# Fitting a nanobody to the helices of an S1 motif protein

The starting design is a 117-residue nanobody that sits against a mostly helical patch of an S1 motif domain-containing protein from Actinomycetes.

Target: MEPQARVRYEVVRCSVYGHAPYGLLIESEDGERGFVDSSYITDNPGEPWPAVGQQLRCVVLCYTGDGRLCAAAIPLYVEMVAAADDPAAAADQWGSLTGRGRQHD

Starting binder: QVQLQESGGGLVQPGGSLRLSCAASGFTFSIILERWYRQAPGEEREFVAFIIIRYGATNYADSVKGRFTISRDNGKNTLYLQMNSLKPEDTAVYFCVAVDSRSAESWGQGTQVTVSS

Backbone model:
């Protein structure tokens, strides 16, 4: 098992290598495979999902038990976390504003 | 292409005030977040504040809380930074940044703020 190298709220550049019913299949710039759950892809209704081959800035949420990267790609979420001095507080601010809350509980 | 034009910088004495403006035009997608950054000579860019367009909610760096106020006139697509109680350490080039709904960033050219007696 490779050690987990990334921490929650780290911004990572990823590419989309596939679509699944549950979300985007992504690969980080370091070659780590993972996914973006469908609920974390966009907050703009009717917008198509990022295409296969598209580059994204993503925010690390966690790793699954089998070692896959779990990330968020919602533009507002990513940009709030990337901009703030305190990424965790920015993520909480986003949850409060959108009513999406504390999913990390 | 989003075009950003900063204005309102200048020379001011310590304790003084300035109001920076940043007008946005030319955007194809909605602007979702706008922010101010600053950069002093020989230093890295420093976050100052952001505003979330849809909600009007704001976030500030600790070094400027209580002294600076970010705001936006949505009718004019203009971002403001009201800077009060200015200190010499606020001397920097101030940049506005707009982020659209696809996470594309656009940066202004910057406006110089100098705080000295």
């Amino acid at each position: 098992m490779e050690p987990q190298a990334r921490v929650r709220y780290e911004v990572v550049r990823c590419s989309v290598y596939g679509h699944a019913p549950y979300g985007l299949l992504i690969e980080s710039e370091d070659g780590e495979r993972g996914f973006v759950d469908s609920s974390y892809i966009t907050d703009n209704p009717g917008e198509p999902w990022p295409a296969v081959g598209q580059q994204l800035r993503c925010v690390v949420l966690c790793y699954t038990g089998d070692g896959r990267l779990c990330a968020a790609a919602i533009p507002l979420y990513v940009e709030m976390v990337a901009a703030a001095d305190d990424p965790a507080a920015a993520a909480d601010q986003w949850g409060s504003l959108t009513g999406r809350g504390r999913q990390h509980d | 292409q989003v075009q950003l034009q900063e204005s309102g910088g200048g020379l001011v004495q310590p304790g003084g005030s300035l109001r920076l403006s940043c007008a946005a035009s030319g955007f194809t997608f909605s602007i979702i977040l706008e922010r101010w950054y600053r950069q002093a000579p020989g230093e890295e860019r420093e976050f100052v504040a952001f505003i979330i367009i849809r909600y009007g909610a704001t976030n500030y760096a600790d070094s400027v809380k209580g002294r600076f106020t970010i705001s936006r006139d949505n009718g004019k697509n203009t971002l403001y930074l009201q800077m009060n109680s200015l200190k010499p350490e606020d001397t920097a080039v101030y940049f506005c940044v707009a982020v659209d709904s696809r996470s594309a960033e656009s940066w202004g050219q910057g406006t110089q703020v100098t705080v000295s007696s």

Numbering runs sequentially along each chain, without an antibody scheme. Every structure and binding outcome here comes from computation rather than experiment.

Of the binder's three loops, CDR2 reaches widest. Its F50 and I52 together cover target L76, M80, A83 and A84, its Y55 and A57 rest on target L97, and its T58 and N59 hydrogen-bond to target Q93. In CDR1, I32 meets target P75 and L76, L33 meets target M80, and R35 forms a salt bridge with target E79. CDR3 brings V99, S103 and the like-charged E105 up to that same glutamate, while framework F47 leans on target A83.

Each round mutates the running best binder, beginning with this design.

## CDR2 and the hydrophobic patch

Round 1. What does I to T at position 52 do to affinity for the target?

Result: It lowers predicted affinity sharply. The isoleucine lies against target L76 and M80, whereas the variant cannot be placed reliably. Threonine is smaller and carries a hydroxyl, which probably suits these greasy neighbours poorly. The starting design stays.

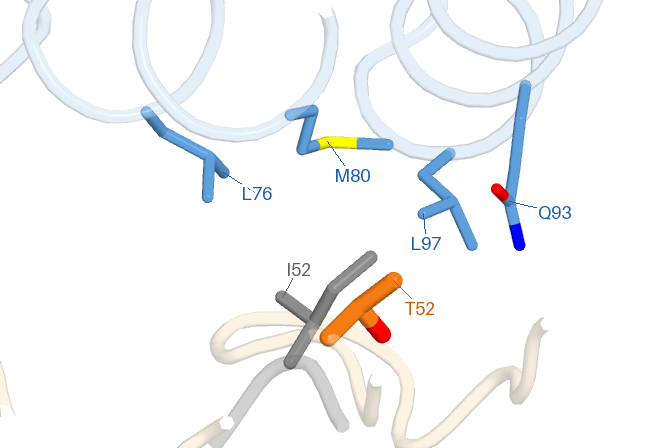
I to T at position 52, overlaid on the earlier pose, with the old side chain gray, the new one orange and target L76, M80, Q93 and L97 blue. The close-ups each come from a single predicted structure, whose polar contacts are dashed; the discussion ignores those that don't recur across predictions.

Round 2. In which direction do F to N at position 50, Y to L at 55 and A to F at 57 push binding?

Result: Steeply downward, by prediction. The original residues cover target M80, A83, A84 and L97, and no convincing pose survives their replacement. Losing two aromatic rings could hurt, as could crowding a new one into an alanine's space. None of the mutations is kept.

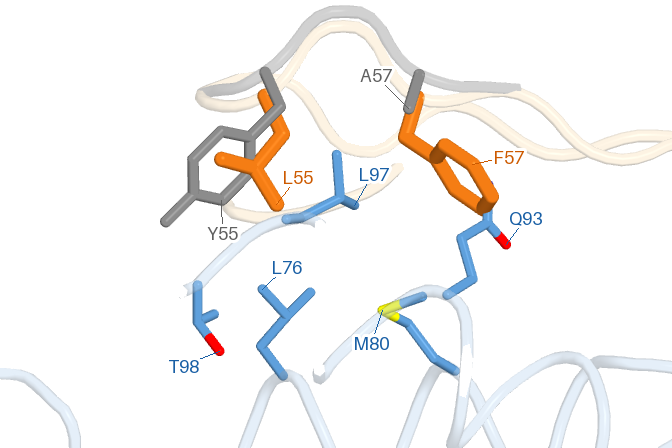
Y to L at position 55 and A to F at 57, overlaid near target L76, M80 and L97.

Round 3. With Y to H at position 55, does the variant retain less affinity than the running best?

Result: Yes, it is predicted to retain far less. Tyrosine rests on target L97, but with histidine the binder finds no dependable position. The smaller, more polar ring may cover the leucine less well. Tyrosine stays.

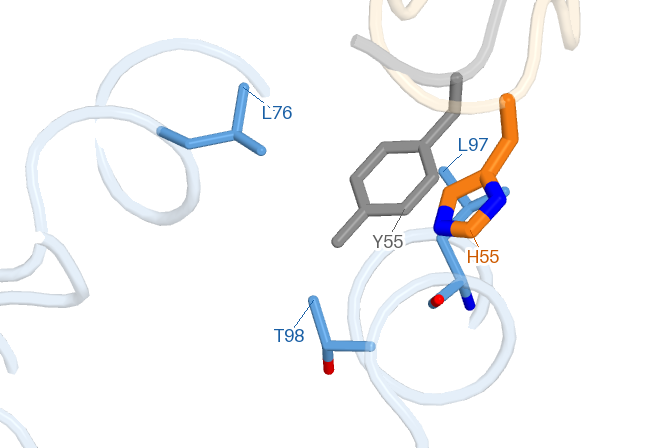
Y to H at position 55, overlaid near target L76, L97 and T98.

## CDR1 and its neighbours

Round 4. Does E to M at position 34 affect how the binder holds the target?

Result: It seems to: predicted binding improves, making this the running best. Neither residue touches the target steadily, so direct contacts do not explain the gain. Elsewhere, binder D62 gains a backbone hydrogen bond to target D85, and binder L33 leaves target M80.

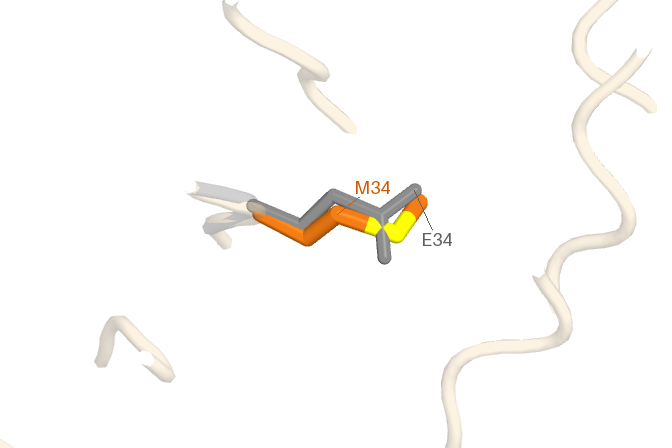
E to M at position 34, with no target residue near enough to draw.

Round 5. What do I to L at position 32, I to V at 52 and A to N at 104 do to affinity?

Result: They raise predicted affinity, and all three carry forward. Binder L32 still meets target P75 and L76, V52 still meets target L76 and M80, and position 104 remains without a steady partner. Binder L33 returns to target M80, and binder F47 reaches target D85. The binder's R35 salt bridge, D62 hydrogen bond and S103 packing are lost.

No single mutation can take the credit. Still, valine is close to threonine in shape, which suggests that polarity mattered more than size in round 1.

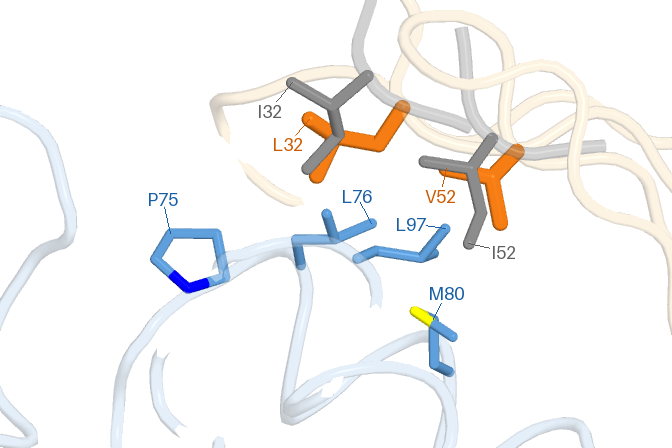
I to V at position 52 and I to L at 32, beside target P75, L76, M80 and L97.

Round 6. Which way do R to H at position 35, F to N at 50 and V to L at 52 move binding?

Result: Far downward in the prediction, so the running best stands. Binder R35 presses on target A83, and F50 spans target M80, A83 and A84; their replacements only graze that A83. Binder L52 keeps target M80 but loses target L76. The binder's F47 also leaves target A84 and D85, and its T58 loses the hydrogen bond to target Q93. Thinner coverage of the hydrophobic patch is a plausible cause.

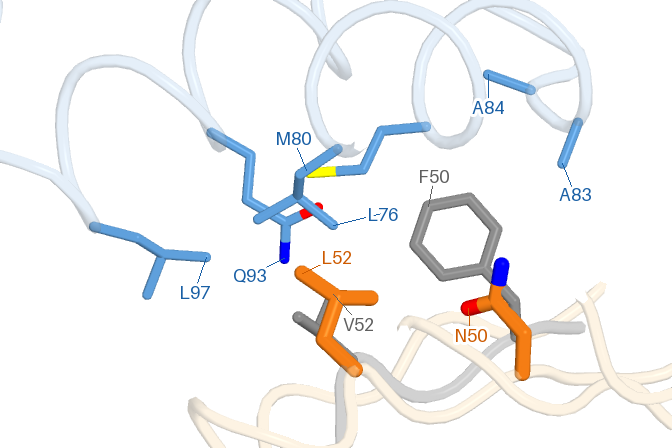
V to L at position 52 and F to N at 50, beside target L76, M80, A83 and A84.

Round 7. Does a variant with L to D at position 32, R to G at 35 and F to E at 50 keep less affinity than the running best?

Result: Yes, its computed affinity is much lower, and it is dropped. The old side chains cover target P75, L76, M80, A83 and A84, while the variant has no trustworthy pose. Burying two carboxylates on such a nonpolar surface would probably be costly, and glycine offers no side chain to pack.

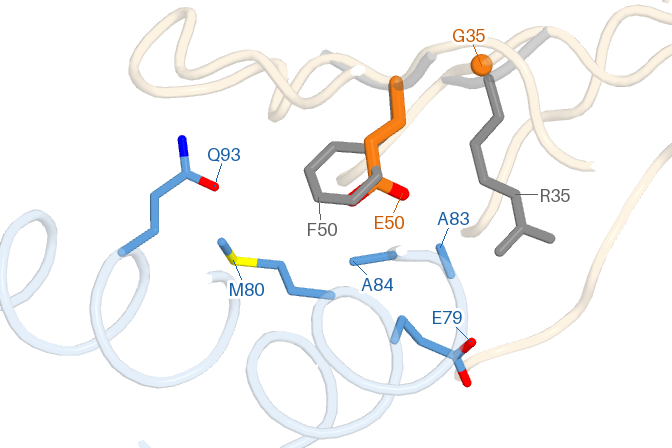
F to E at position 50 and R to G at 35, overlaid near target E79, M80, A83 and A84.

Round 8. Do L to T at position 32, Y to V at 55 and A to H at 57 affect binding?

Result: They seem to: modelled binding weakens greatly. In the running best, which stays, L32 meets target P75 and L76, Y55 bridges target L76 and L97, and A57 meets target L97. The variant's placement is uncertain. Added polarity and a shorter reach at position 55 may both contribute.

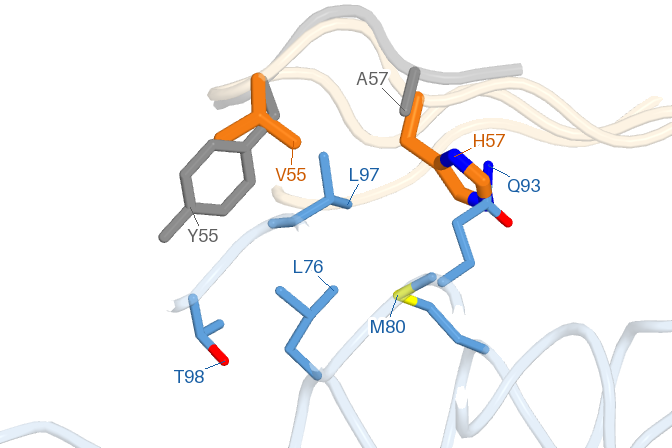
Y to V at position 55 and A to H at 57, overlaid near target L76, L97 and T98.

## CDR3 and the wider binding face

Round 9. What does R to Y at position 102 do to affinity?

Result: It leaves predicted affinity about unchanged. Neither side chain has a lasting contact with the target. Binder Y55 picks up target T98 without clear benefit, and the running best keeps its arginine.

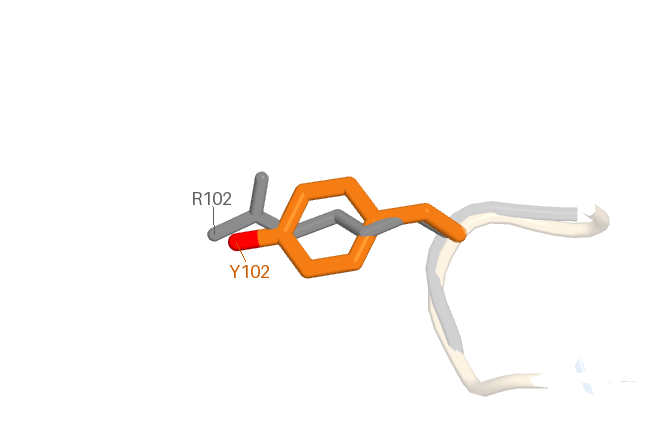
R to Y at position 102, with no target residue within drawing range.

Round 10. In which direction do L to I at position 32, M to E at 34 and S to T at 101 push binding?

Result: Sharply downward, as modelled, and the set is discarded. Binder L32 lies on target P75 and L76, S101 skims target P75, and M34 has no steady contact. The variant cannot be positioned with confidence. Undoing round 4's helpful mutation is a likely contributor, though it is not isolated here.

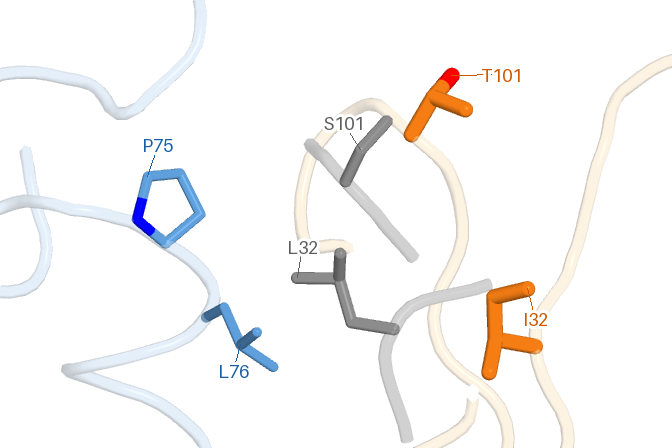
L to I at position 32 and S to T at 101, overlaid near target P75 and L76.

Round 11. With V to L at position 52, A to V at 57 and V to T at 99, does the binder retain less affinity?

Result: Yes, far less is predicted, so the running best holds. The original residues touch target L76, M80, L97 and E79, and no reliable pose emerges for the replacements. Extra bulk in CDR2 may spoil the fit, although the equally large isoleucine occupies position 52 in the starting design, so shape could matter too.

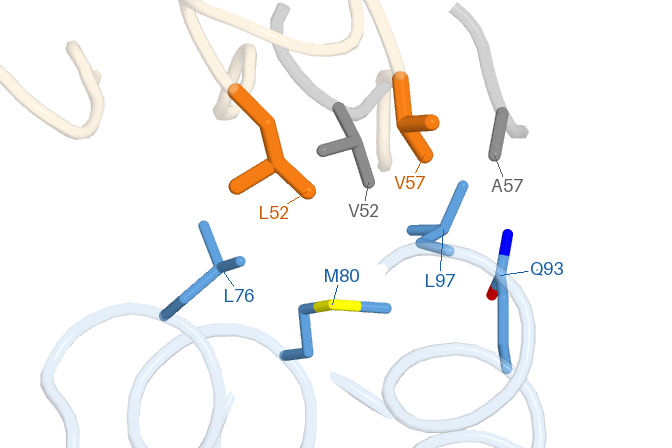
V to L at position 52 and A to V at 57, beside target L76, M80, Q93 and L97.

Round 12. Do L to V at position 32, R to S at 35 and Y to N at 55 change how the binder binds?

Result: Apparently so: predicted binding becomes much weaker, and none is kept. The old residues reach target P75, L76, A83 and L97, while the variant settles into no clear arrangement. All three side chains shrink, which probably leaves nonpolar surface uncovered.

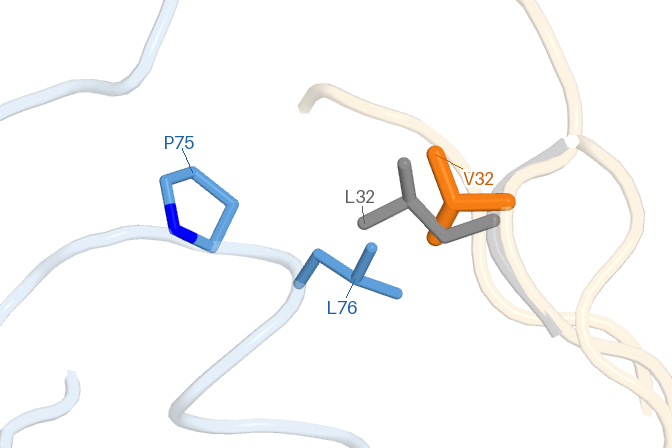
L to V at position 32, overlaid near target P75 and L76.

## Around target E79 and A83

Round 13. What do R to K at position 35, V to T at 99 and S to A at 103 do to affinity?

Result: They raise predicted affinity, and the variant becomes the running best. Binder K35 keeps the positive charge but only brushes target A83, where arginine packed. Binder T99 sits on target E79 as valine did, and A103 grazes target R57 as well as E79. Binder F47 loses target D85. A hydroxyl may suit the charged glutamate, but these contacts do not clearly explain the gain.

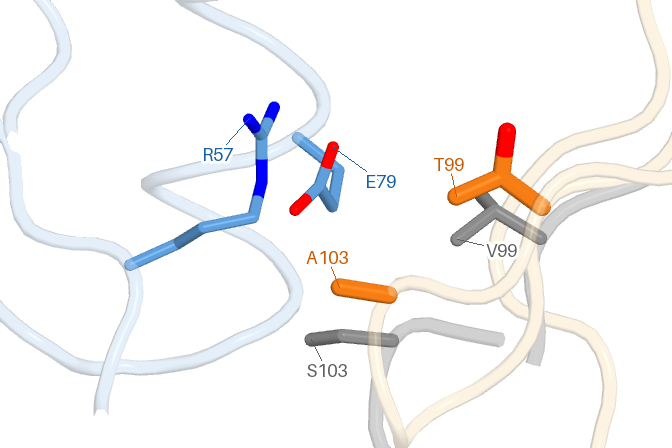
S to A at position 103 and V to T at 99, beside target R57 and E79.

Round 14. Which way does K to H at position 35 push binding?

Result: Downward, by prediction, so lysine stays. Both residues make only glancing contact with target A83, which leaves the difference unexplained. A flexible, positively charged side chain may suit the neighbourhood of target E79 better than a mostly neutral ring.

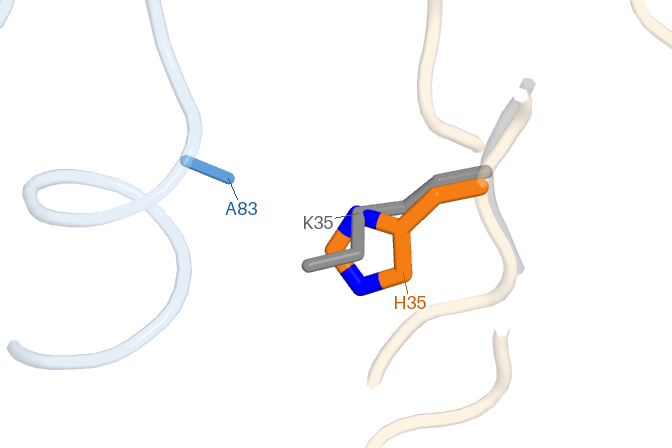
K to H at position 35, beside target A83.

Round 15. Does a variant with N to S at position 59, T to V at 99 and A to M at 103 hold less affinity than the running best?

Result: Yes, it is predicted to hold less and is set aside. Binder S59 loses asparagine's hydrogen bond to target Q93. Binder V99 stays on target E79, and M103 packs against target P75, V78 and E79, where alanine made only light contact.

Elsewhere, binder L33 leaves target M80 and F50 leaves target A84. Binder D62 gains a backbone hydrogen bond to target D85, but their negative charges come close. The added contacts apparently fail to repay these costs.

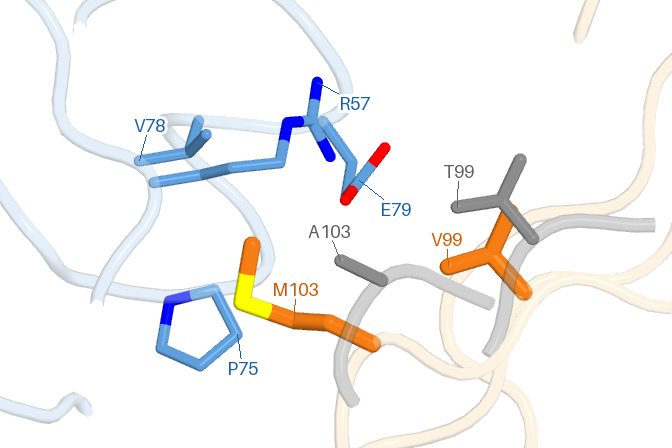
A to M at position 103 and T to V at 99, beside target R57, P75, V78 and E79.

Round 16. Do L to I at position 32, Y to G at 55 and T to S at 99 affect binding?

Result: They seem to: predicted binding weakens severely, and the running best stays. Beforehand, binder L32 meets target P75 and L76, Y55 spans target L76, L97 and T98, and T99 meets target E79. Afterwards the pose shifts, none of the three holds a steady contact, and binder F50 loses target A84. Removing the tyrosine ring is a plausible cause, in keeping with round 3.

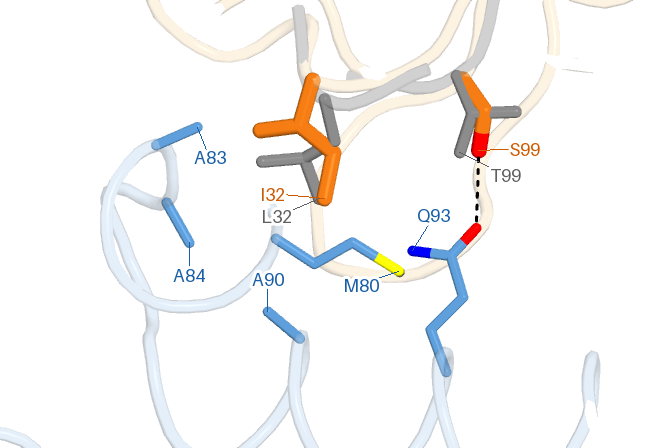
L to I at position 32 and T to S at 99, with the old binder overlaid on the new pose near target M80, A83, A84, A90 and Q93.

## What this target wants

The best design is the one from round 13, predicted to bind far better than the start. It carries I to L at position 32, E to M at 34, R to K at 35, I to V at 52, V to T at 99, S to A at 103 and A to N at 104.

Final binder: QVQLQESGGGLVQPGGSLRLSCAASGFTFSILLMKWYRQAPGEEREFVAFIVIRYGATNYADSVKGRFTISRDNGKNTLYLQMNSLKPEDTAVYFCVATDSRANESWGQGTQVTVSS

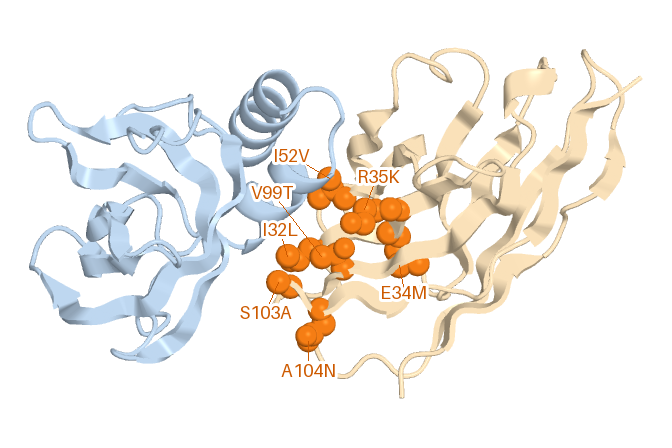
The final complex, with the target pale blue, the binder pale orange and side chains that differ from the start as orange spheres.

The predictions favor hydrophobic coverage of the target's helices. In the confidently modelled final interface, binder L32, L33 and V52 supply aliphatic packing around target P75, L76 and M80. The binder's aromatic F47 and F50 cover target A83 and A84, its Y55 spans target L76, L97 and T98, and its small A57 fits against target L97. Polar contacts complete the face, with binder N59 and the T58 backbone hydrogen-bonding to target Q93, and binder T99 resting on target E79.

Away from the close packing, the predictions prefer methionine to glutamate at binder position 34 and lysine to histidine at 35. A salt bridge to target E79 appears dispensable.

The clearest things to avoid are threonine at binder position 52 and histidine at 55, each of which sharply lowers predicted binding on its own. With less certainty, because the mutations come in groups, the predictions also disfavor polar or charged residues at 32 and 50, other replacements for Y55, larger residues at 57 and loss of the hydrogen bond from N59.